Researcher: The target is the CRISPR-associated endoribonuclease Cas2 from Fusobacterium.

Target sequence: MRLLIMFDLPMNDNFEKKEYREFRHFLIENGFLMLQYSVYTRICTNQAMADNYIKKIENYIPTDGSIRGLIITEKQYEKMKIFLGKKSKQESIITDKKMIIF

Starting minibinder sequence: HLSEEEMEALMEEFVRRLSRAVPPLDDAQLQFYALLFILYLVQEVEAGRPVDAQRVMDDMIRMVQRGAEFFAEEEEEEEQ

Modelled complex:
Amino acid sequence: MRLLIMFDLPMNDNFEKKEYREFRHFLIENGFLMLQYSVYTRICTNQAMADNYIKKIENYIPTDGSIRGLIITEKQYEKMKIFLGKKSKQESIITDKKMIIF
Amino acid sequence: HLSEEEMEALMEEFVRRLSRAVPPLDDAQLQFYALLFILYLVQEVEAGRPVDAQRVMDDMIRMVQRGAEFFAEEEEEEEQ
């Protein structure tokens, strides 16, 4: 399963911008990768591992910030990546040649 | 409990608002965030947690705006 973290932190001054940068660094150090602006993901082996990461992140985020956790299947993650990477074109071409013609 | 019609309406509103709030986003990014928004709402409903779809929409749009602003500012600081 994949854990997605959506986070929101204010950036109205230089101190808050530094906190934003440090929070991103914390996520990366914990094995998260950026999918899109403010959306980070990592593999979790089970629900308990995902819940533990959510708790760890909630304990780290500044009090004026917030996070939302989303747990998705690998199939749902692949669908999301297709939207971002436009990878389905190559798979579609192969499928059309093997499945439709024959 | 959200119906398919309610979810479709929420997703359309979200895409419209997000595209106006963060104009550089392309259609693929808008669809990514729209899917993320709906999946999150479904997760909260299935978990039995109260969900305010409009508040989630507001929060997600704000977080995307802030994320885009952060990277624009980081690029400027690195160039200096």
């Amino acid at each position: 399963m994949r854990l997605l973290i959506m986070f929101d932190l204010p950036m109205n001054d230089n101190f808050e911008k530094k906190e934003y940068r440090e929070f991103r660094h914390f996520l990366i150090e914990n094995g998260f990768l950026m999918l899109q602006y403010s959306v980070y993901t990592r593999i979790c082996t089970n629900q308990a591992m995902a819940d533990n990461y959510i708790k760890k992140i909630e304990n780290y985020i500044p009090t004026d910030g917030s996070i939302r956790g989303l747990i998705i299947t690998e199939k749902q993650y692949e669908k999301m990546k297709i939207f971002l990477g436009k990878k389905s074109k190559q798979e579609s071409i192969i499928t059309d040649k093997k499945m439709i013609i024959f | 409990h959200l119906s398919e019609e309610e979810m479709e309406a929420l997703m359309e509103e979200f895409v419209r608002r997000l595209s106006r709030a963060v104009p550089p986003l392309d259609d693929a990014q808008l669809q990514f965030y729209a899917l993320l928004f709906i999946l999150y709402l479904v997760q909260e409903v299935e978990a039995g947690r109260p969900v305010d779809a409009q508040r989630v929409m507001d929060d997600m749009i704000r977080m995307v705006q802030r994320g885009a602003e952060f990277f624009a500012e980081e690029e400027e600081e690195e160039e200096q």

Modeller: All structures and binding effects discussed here are computed predictions, not measurements.

Researcher: What does E74Q do in the binder's third helix?

Modeller: It is predicted to be harmless but no help, so the parent sequence, the best design so far, stays. Glu74 forms a salt bridge with target Arg21, while neutral Gln74 finds no lasting partner. That bridge appears dispensable.

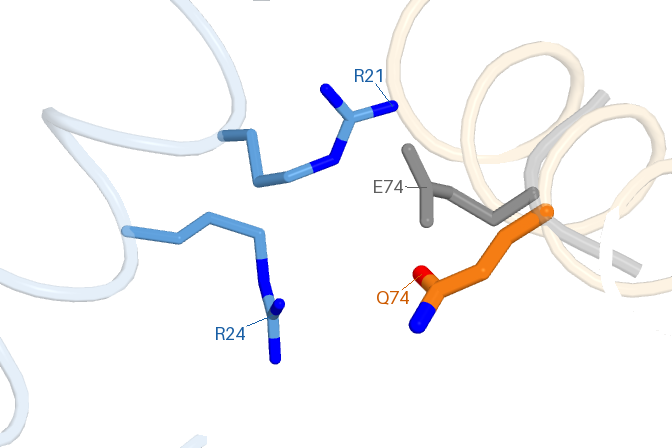
E74Q beside target Arg21 and Arg24, with the old side chain gray, the new one orange and target residues blue. The close-ups each come from a single predicted structure, whose polar contacts are dashed; the text counts only contacts that most of the models share.

Researcher: And P24V, in the loop before the second helix?

Modeller: Predicted affinity is about the same, and the change is not kept. Neither proline nor valine makes steady contact with the target here.

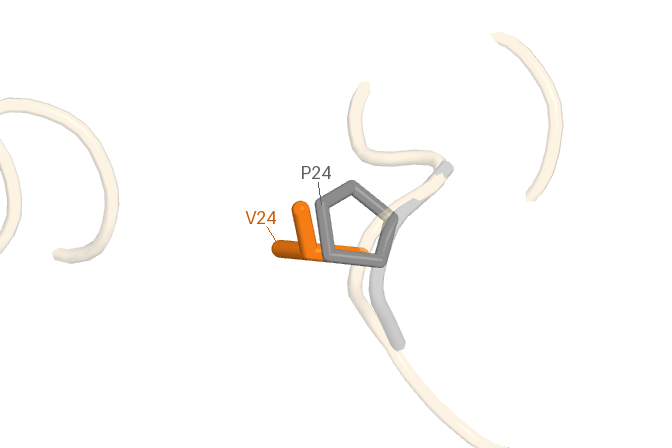
P24V, with the old binder overlaid on the new pose and no target residue near enough to draw.

Researcher: What about A28G in the second helix with V64T in the third?

Modeller: The pair is predicted to be helpful and becomes the parent sequence. Gly28, like alanine, only grazes target Phe83 and Leu84. Thr64, similar in size to valine but more polar, rests against target Tyr37, which valine only brushed. Neither change can be credited alone. Binder Gln31 also meets target Phe83, but does so in both earlier variants without benefit.

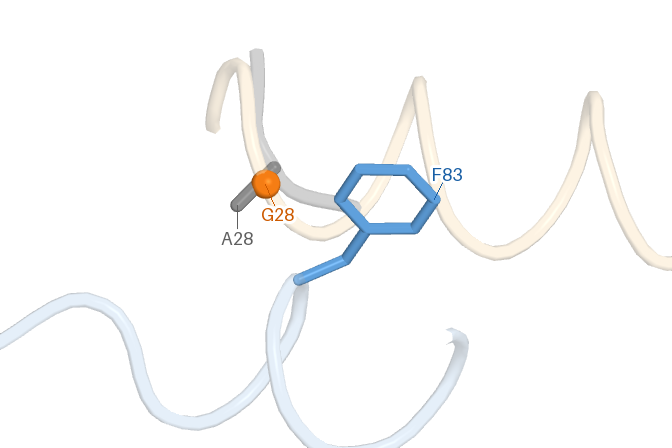
A28G beside target Phe83.

Researcher: How does M63A fare in the third helix?

Modeller: It is predicted to weaken binding and is dropped. Met63 lies against target Met6, Phe7, Asp8 and Ser38. Alanine keeps the backbone hydrogen bond to Ser38 but loses the packing with Phe7 and Ser38. Binder Leu36 and Tyr40 also leave target Met6 as binder Tyr33 moves in. The long side chain probably fills space that a methyl group cannot.

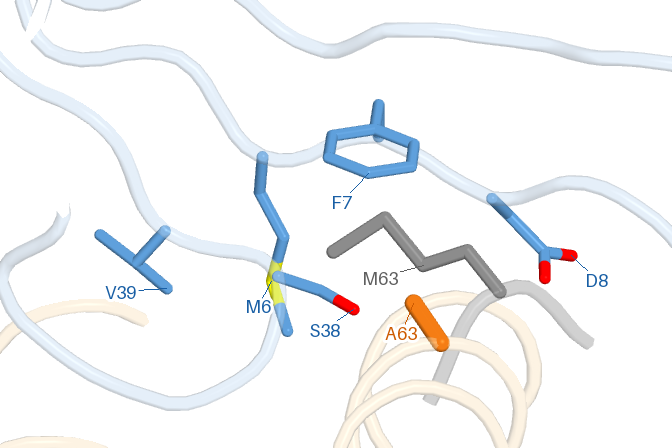
M63A among target Met6, Phe7, Asp8, Ser38 and Val39.

Researcher: Further along that helix, what about F70Y?

Modeller: No real difference is predicted, so Phe70 stays. Both rings sit among target Met11, Tyr20, Arg21 and Arg24, and the added hydroxyl gains no new partner.

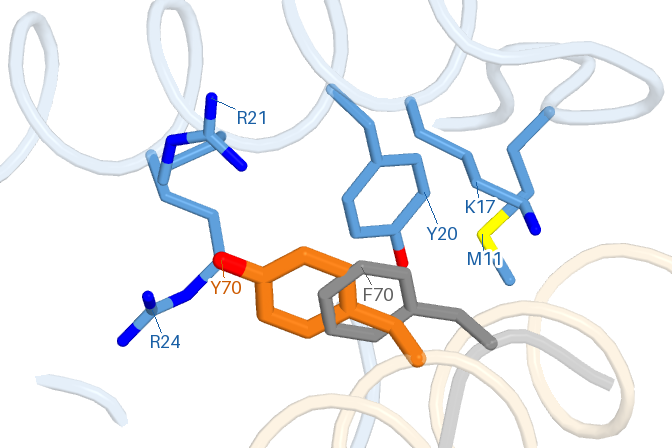
F70Y among target Met11, Lys17, Tyr20, Arg21 and Arg24.

Researcher: What happens with F32Y in the second helix plus M60R in the third?

Modeller: This variant is expected to be a far weaker binder and is discarded. It cannot be placed reliably on the target, so its contacts are unknown. In the parent sequence, Phe32 nestles among target Leu35, Gln36, Val39, Met80 and Leu84, and binder Met60 touches target Met6. Burying a hydroxyl or a charge in such greasy surroundings could be costly, but either change or both may be responsible.

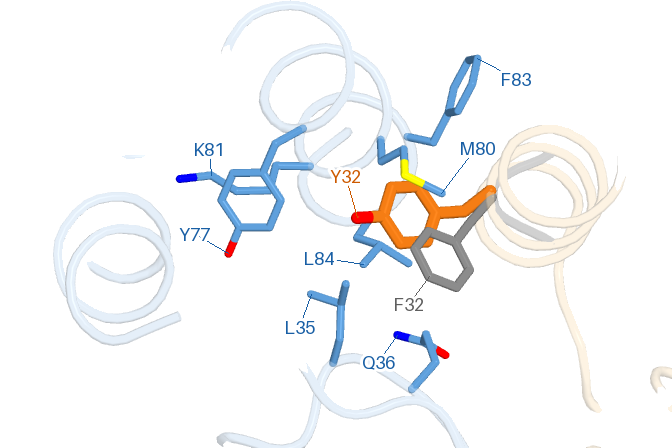
F32Y overlaid on the earlier design's pose, near target Leu35, Gln36, Met80, Phe83 and Leu84.

Researcher: And L39S, in the second helix?

Modeller: It is predicted to be harmless, though Leu39 is retained. Small, polar serine still touches target Leu70, suggesting that leucine's bulk is not essential in this parent sequence.

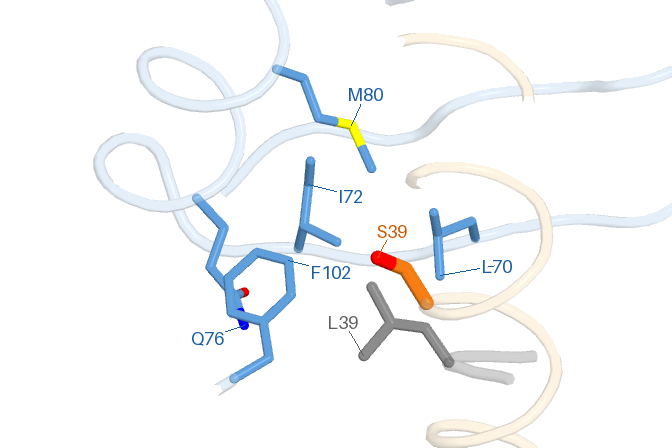
L39S near target Leu70, Ile72, Gln76, Met80 and Phe102.

Researcher: What does Q31R do in the same helix?

Modeller: Predicted affinity holds level, and Gln31 stays. Either side chain leans on target Phe83, and arginine's charge adds no salt bridge.

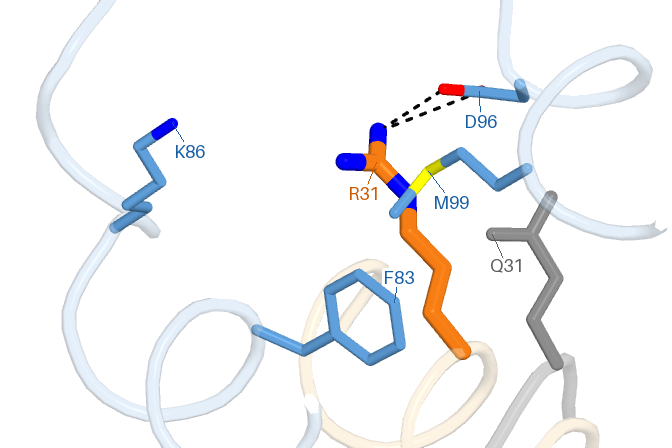
Q31R near target Phe83, Lys86, Asp96 and Met99.

Researcher: Back in the third helix, how about M63W?

Modeller: That is a predicted loss, so methionine remains. Tryptophan keeps target Met6, Phe7 and Asp8, reaches Ser66, Ile67 and Arg68, and hydrogen bonds to Asp8. However, it gives up both packing and the backbone hydrogen bond with target Ser38, while binder Tyr33 loses target Val39. Fit seems to matter more here than reach.

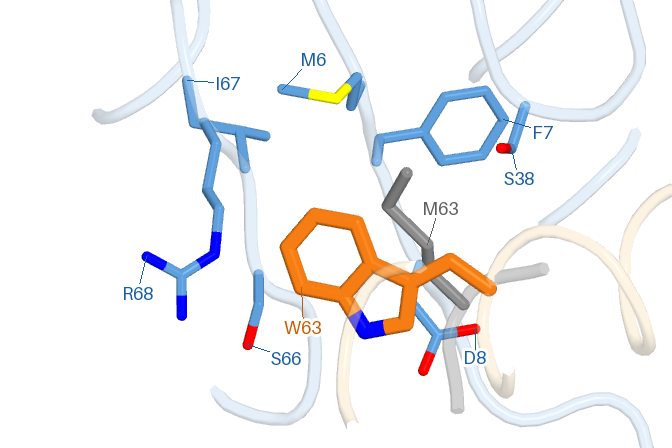
M63W among target Met6, Phe7, Asp8, Ser38, Ser66, Ile67 and Arg68.

Researcher: And F71M, also in the third helix?

Modeller: The prediction is neutral, and the parent sequence stands. Methionine loses the ring's contact with target Arg24 but still covers Met34 and Tyr37, so a flexible hydrophobic side chain apparently suffices.

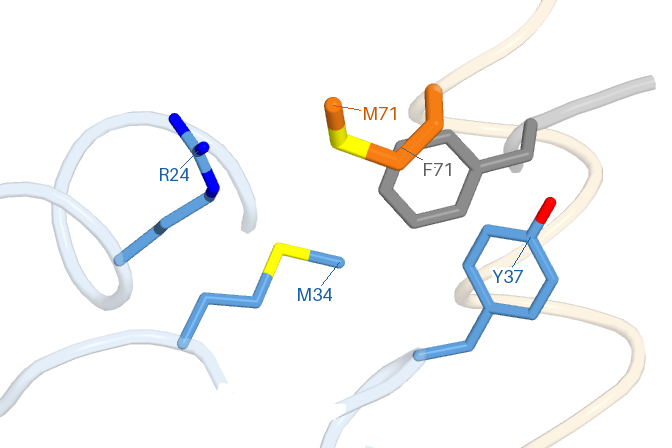
F71M beside target Arg24, Met34 and Tyr37.

Researcher: What if M63A comes with E73A in that helix?

Modeller: The combination is predicted to be harmful and is set aside. Ala63 again loses packing with target Phe7 and Ser38, and Ala73 cannot form glutamate's salt bridge to target Lys17. Binder Gln43 also loses its hydrogen bond to the backbone of target Ile71. Since M63A alone is a predicted loss, it may be explanation enough.

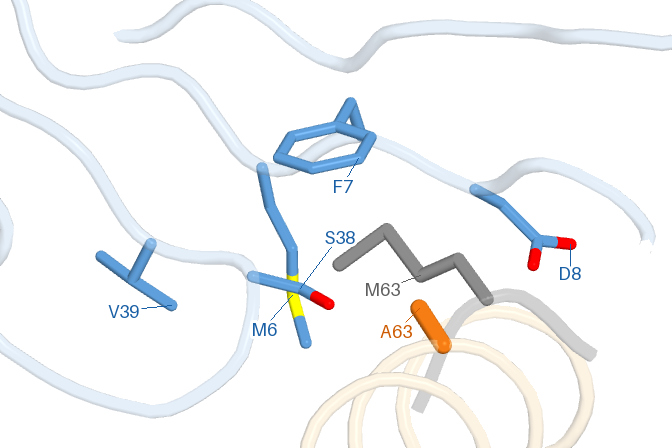
M63A in the paired variant, with target Met6, Phe7, Asp8, Ser38 and Val39.

Researcher: What about E73F by itself?

Modeller: Binding is expected to be much the same, so Glu73 stays. The salt bridge to target Lys17 gives way to a ring lying against that lysine. This may be an even trade, or neither contact may matter much.

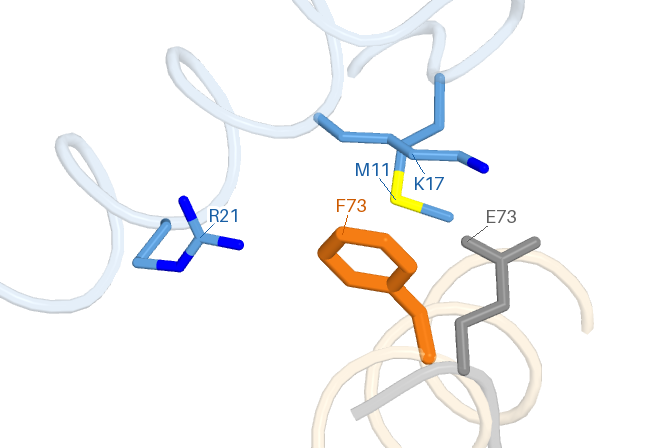
E73F near target Met11, Lys17 and Arg21.

Researcher: How does V15E fare in the first helix?

Modeller: It is predicted to strengthen binding, and this variant becomes the parent sequence. Val15 has no lasting target contact, whereas Glu15 forms a salt bridge with target Lys97. Along the same helix, binder Glu4 now pairs with target Lys98 and touches Phe102, and binder Met7 meets target Ile101, although binder Phe32 loses target Val39. The added negative charge plausibly helps secure the target's lysine-bearing C-terminal stretch against this helix.

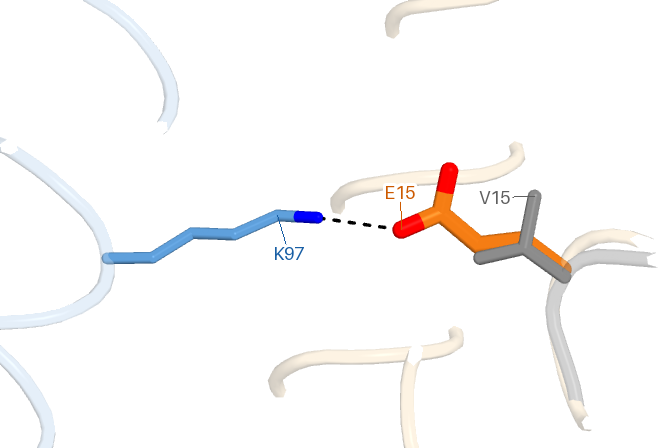
V15E beside target Lys97, with the old binder overlaid on the new pose.

Researcher: What about G28F in the second helix together with M63Q in the third?

Modeller: Predicted affinity is far lower, and neither change is kept. Phe28 reaches target Lys86, Lys87 and Ser88, while polar Gln63 keeps the backbone hydrogen bond to target Ser38 but loses Met6. Binder Glu4 and Met7 also lose contacts with the target's C-terminal stretch. Poorer hydrophobic packing or displacement by the new ring could contribute, but the effects cannot be separated.

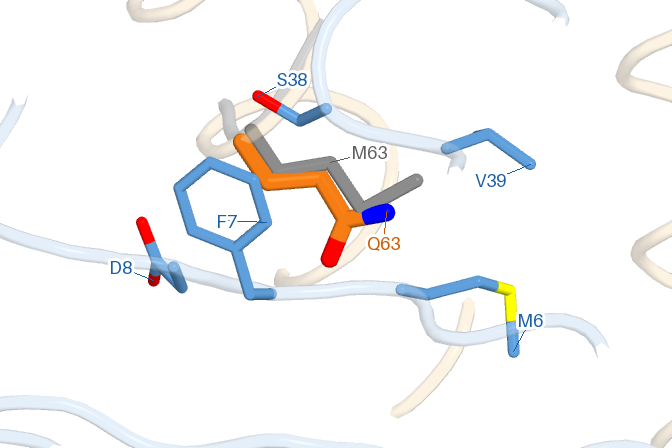
M63Q among target Met6, Phe7, Asp8, Ser38 and Val39.

Researcher: And T64N, in the third helix?

Modeller: This is expected to be a weaker binder, so Thr64 remains. In the current parent sequence threonine only brushes target Tyr37, and asparagine just skims Gln36 and Tyr37, so local contacts explain little. Further away, binder Glu4 loses target Lys98 and Phe102, and binder Met7 loses target Ile101, which may outweigh some new packing by the second helix.

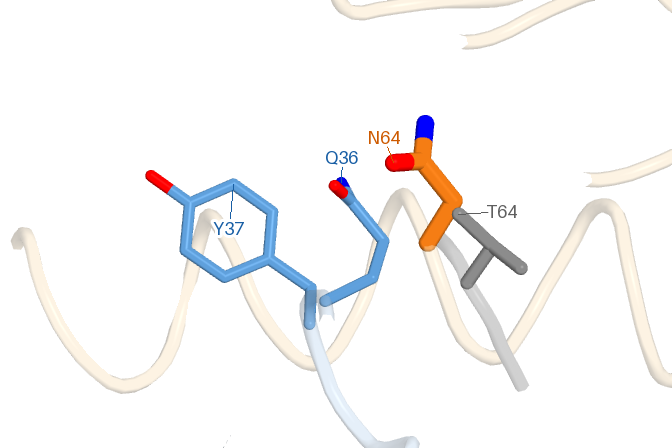
T64N beside target Gln36 and Tyr37.

Researcher: What does Y40F do in the second helix?

Modeller: It brings a large predicted loss and is rejected. Phenylalanine keeps tyrosine's contacts with target Met6 and Arg68 and adds Gly69 and Leu70. Yet binder Glu4, Glu8 and Met11 lose target Phe102, Lys98 and Ile101, respectively. The hydroxyl may help set the binder's position, but it has no steady hydrogen bond to the target in the parent sequence, so the size of the effect is not readily explained.

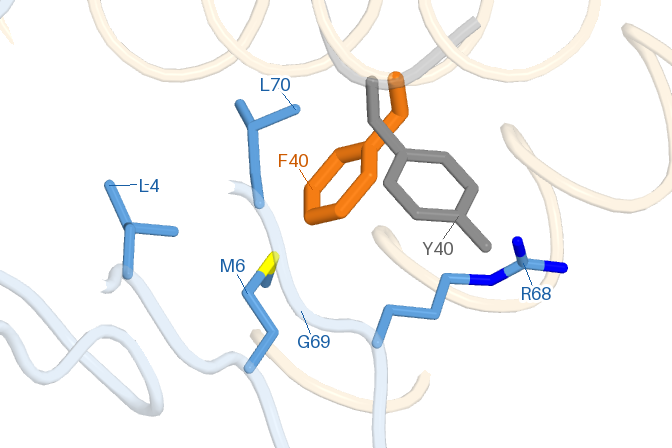
Y40F among target Leu4, Met6, Arg68, Gly69 and Leu70.

Researcher: Which design is best overall?

Modeller: The one carrying V15E, A28G and V64T. It is expected to be a far stronger binder than the starting design, and its interface is modelled with confidence.

Final sequence: HLSEEEMEALMEEFERRLSRAVPPLDDGQLQFYALLFILYLVQEVEAGRPVDAQRVMDDMIRMTQRGAEFFAEEEEEEEQ

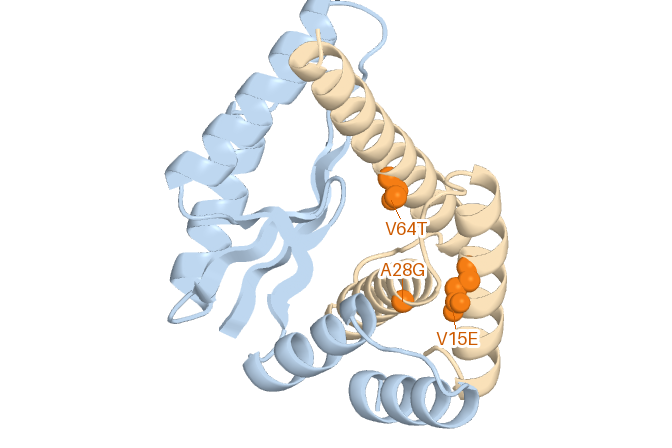
The final complex, with the target pale blue, the binder pale orange and the changes V15E, A28G and V64T as orange spheres.

Researcher: What does this target want from a binder?

Modeller: The predictions favor a hydrophobic core, with binder Phe32, Leu35 and Leu36 around target Met80, and binder Tyr40, Met60 and Met63 around target Met6. Position 63 does best with methionine, and position 40 with tyrosine rather than phenylalanine. Polar contacts border this core, though no variant tests them directly: binder Gln29 and Gln43 make hydrogen bonds, binder Asp59 pairs with target Arg68, and binder Arg62 and Arg66 pair with target Asp8.

They also favor glutamate at binder position 15, in a first helix that offers acidic side chains to target Lys97 and Lys98 and methionines to target Ile101. Binder Gly28 and Thr64 are supported as a pair, while positions 24, 31, 39, 70, 71, 73 and 74 tolerate the single changes tried. The predictions argue against alanine or tryptophan at 63, asparagine at 64, removing the hydroxyl at 40, and the combinations F32Y with M60R and G28F with M63Q.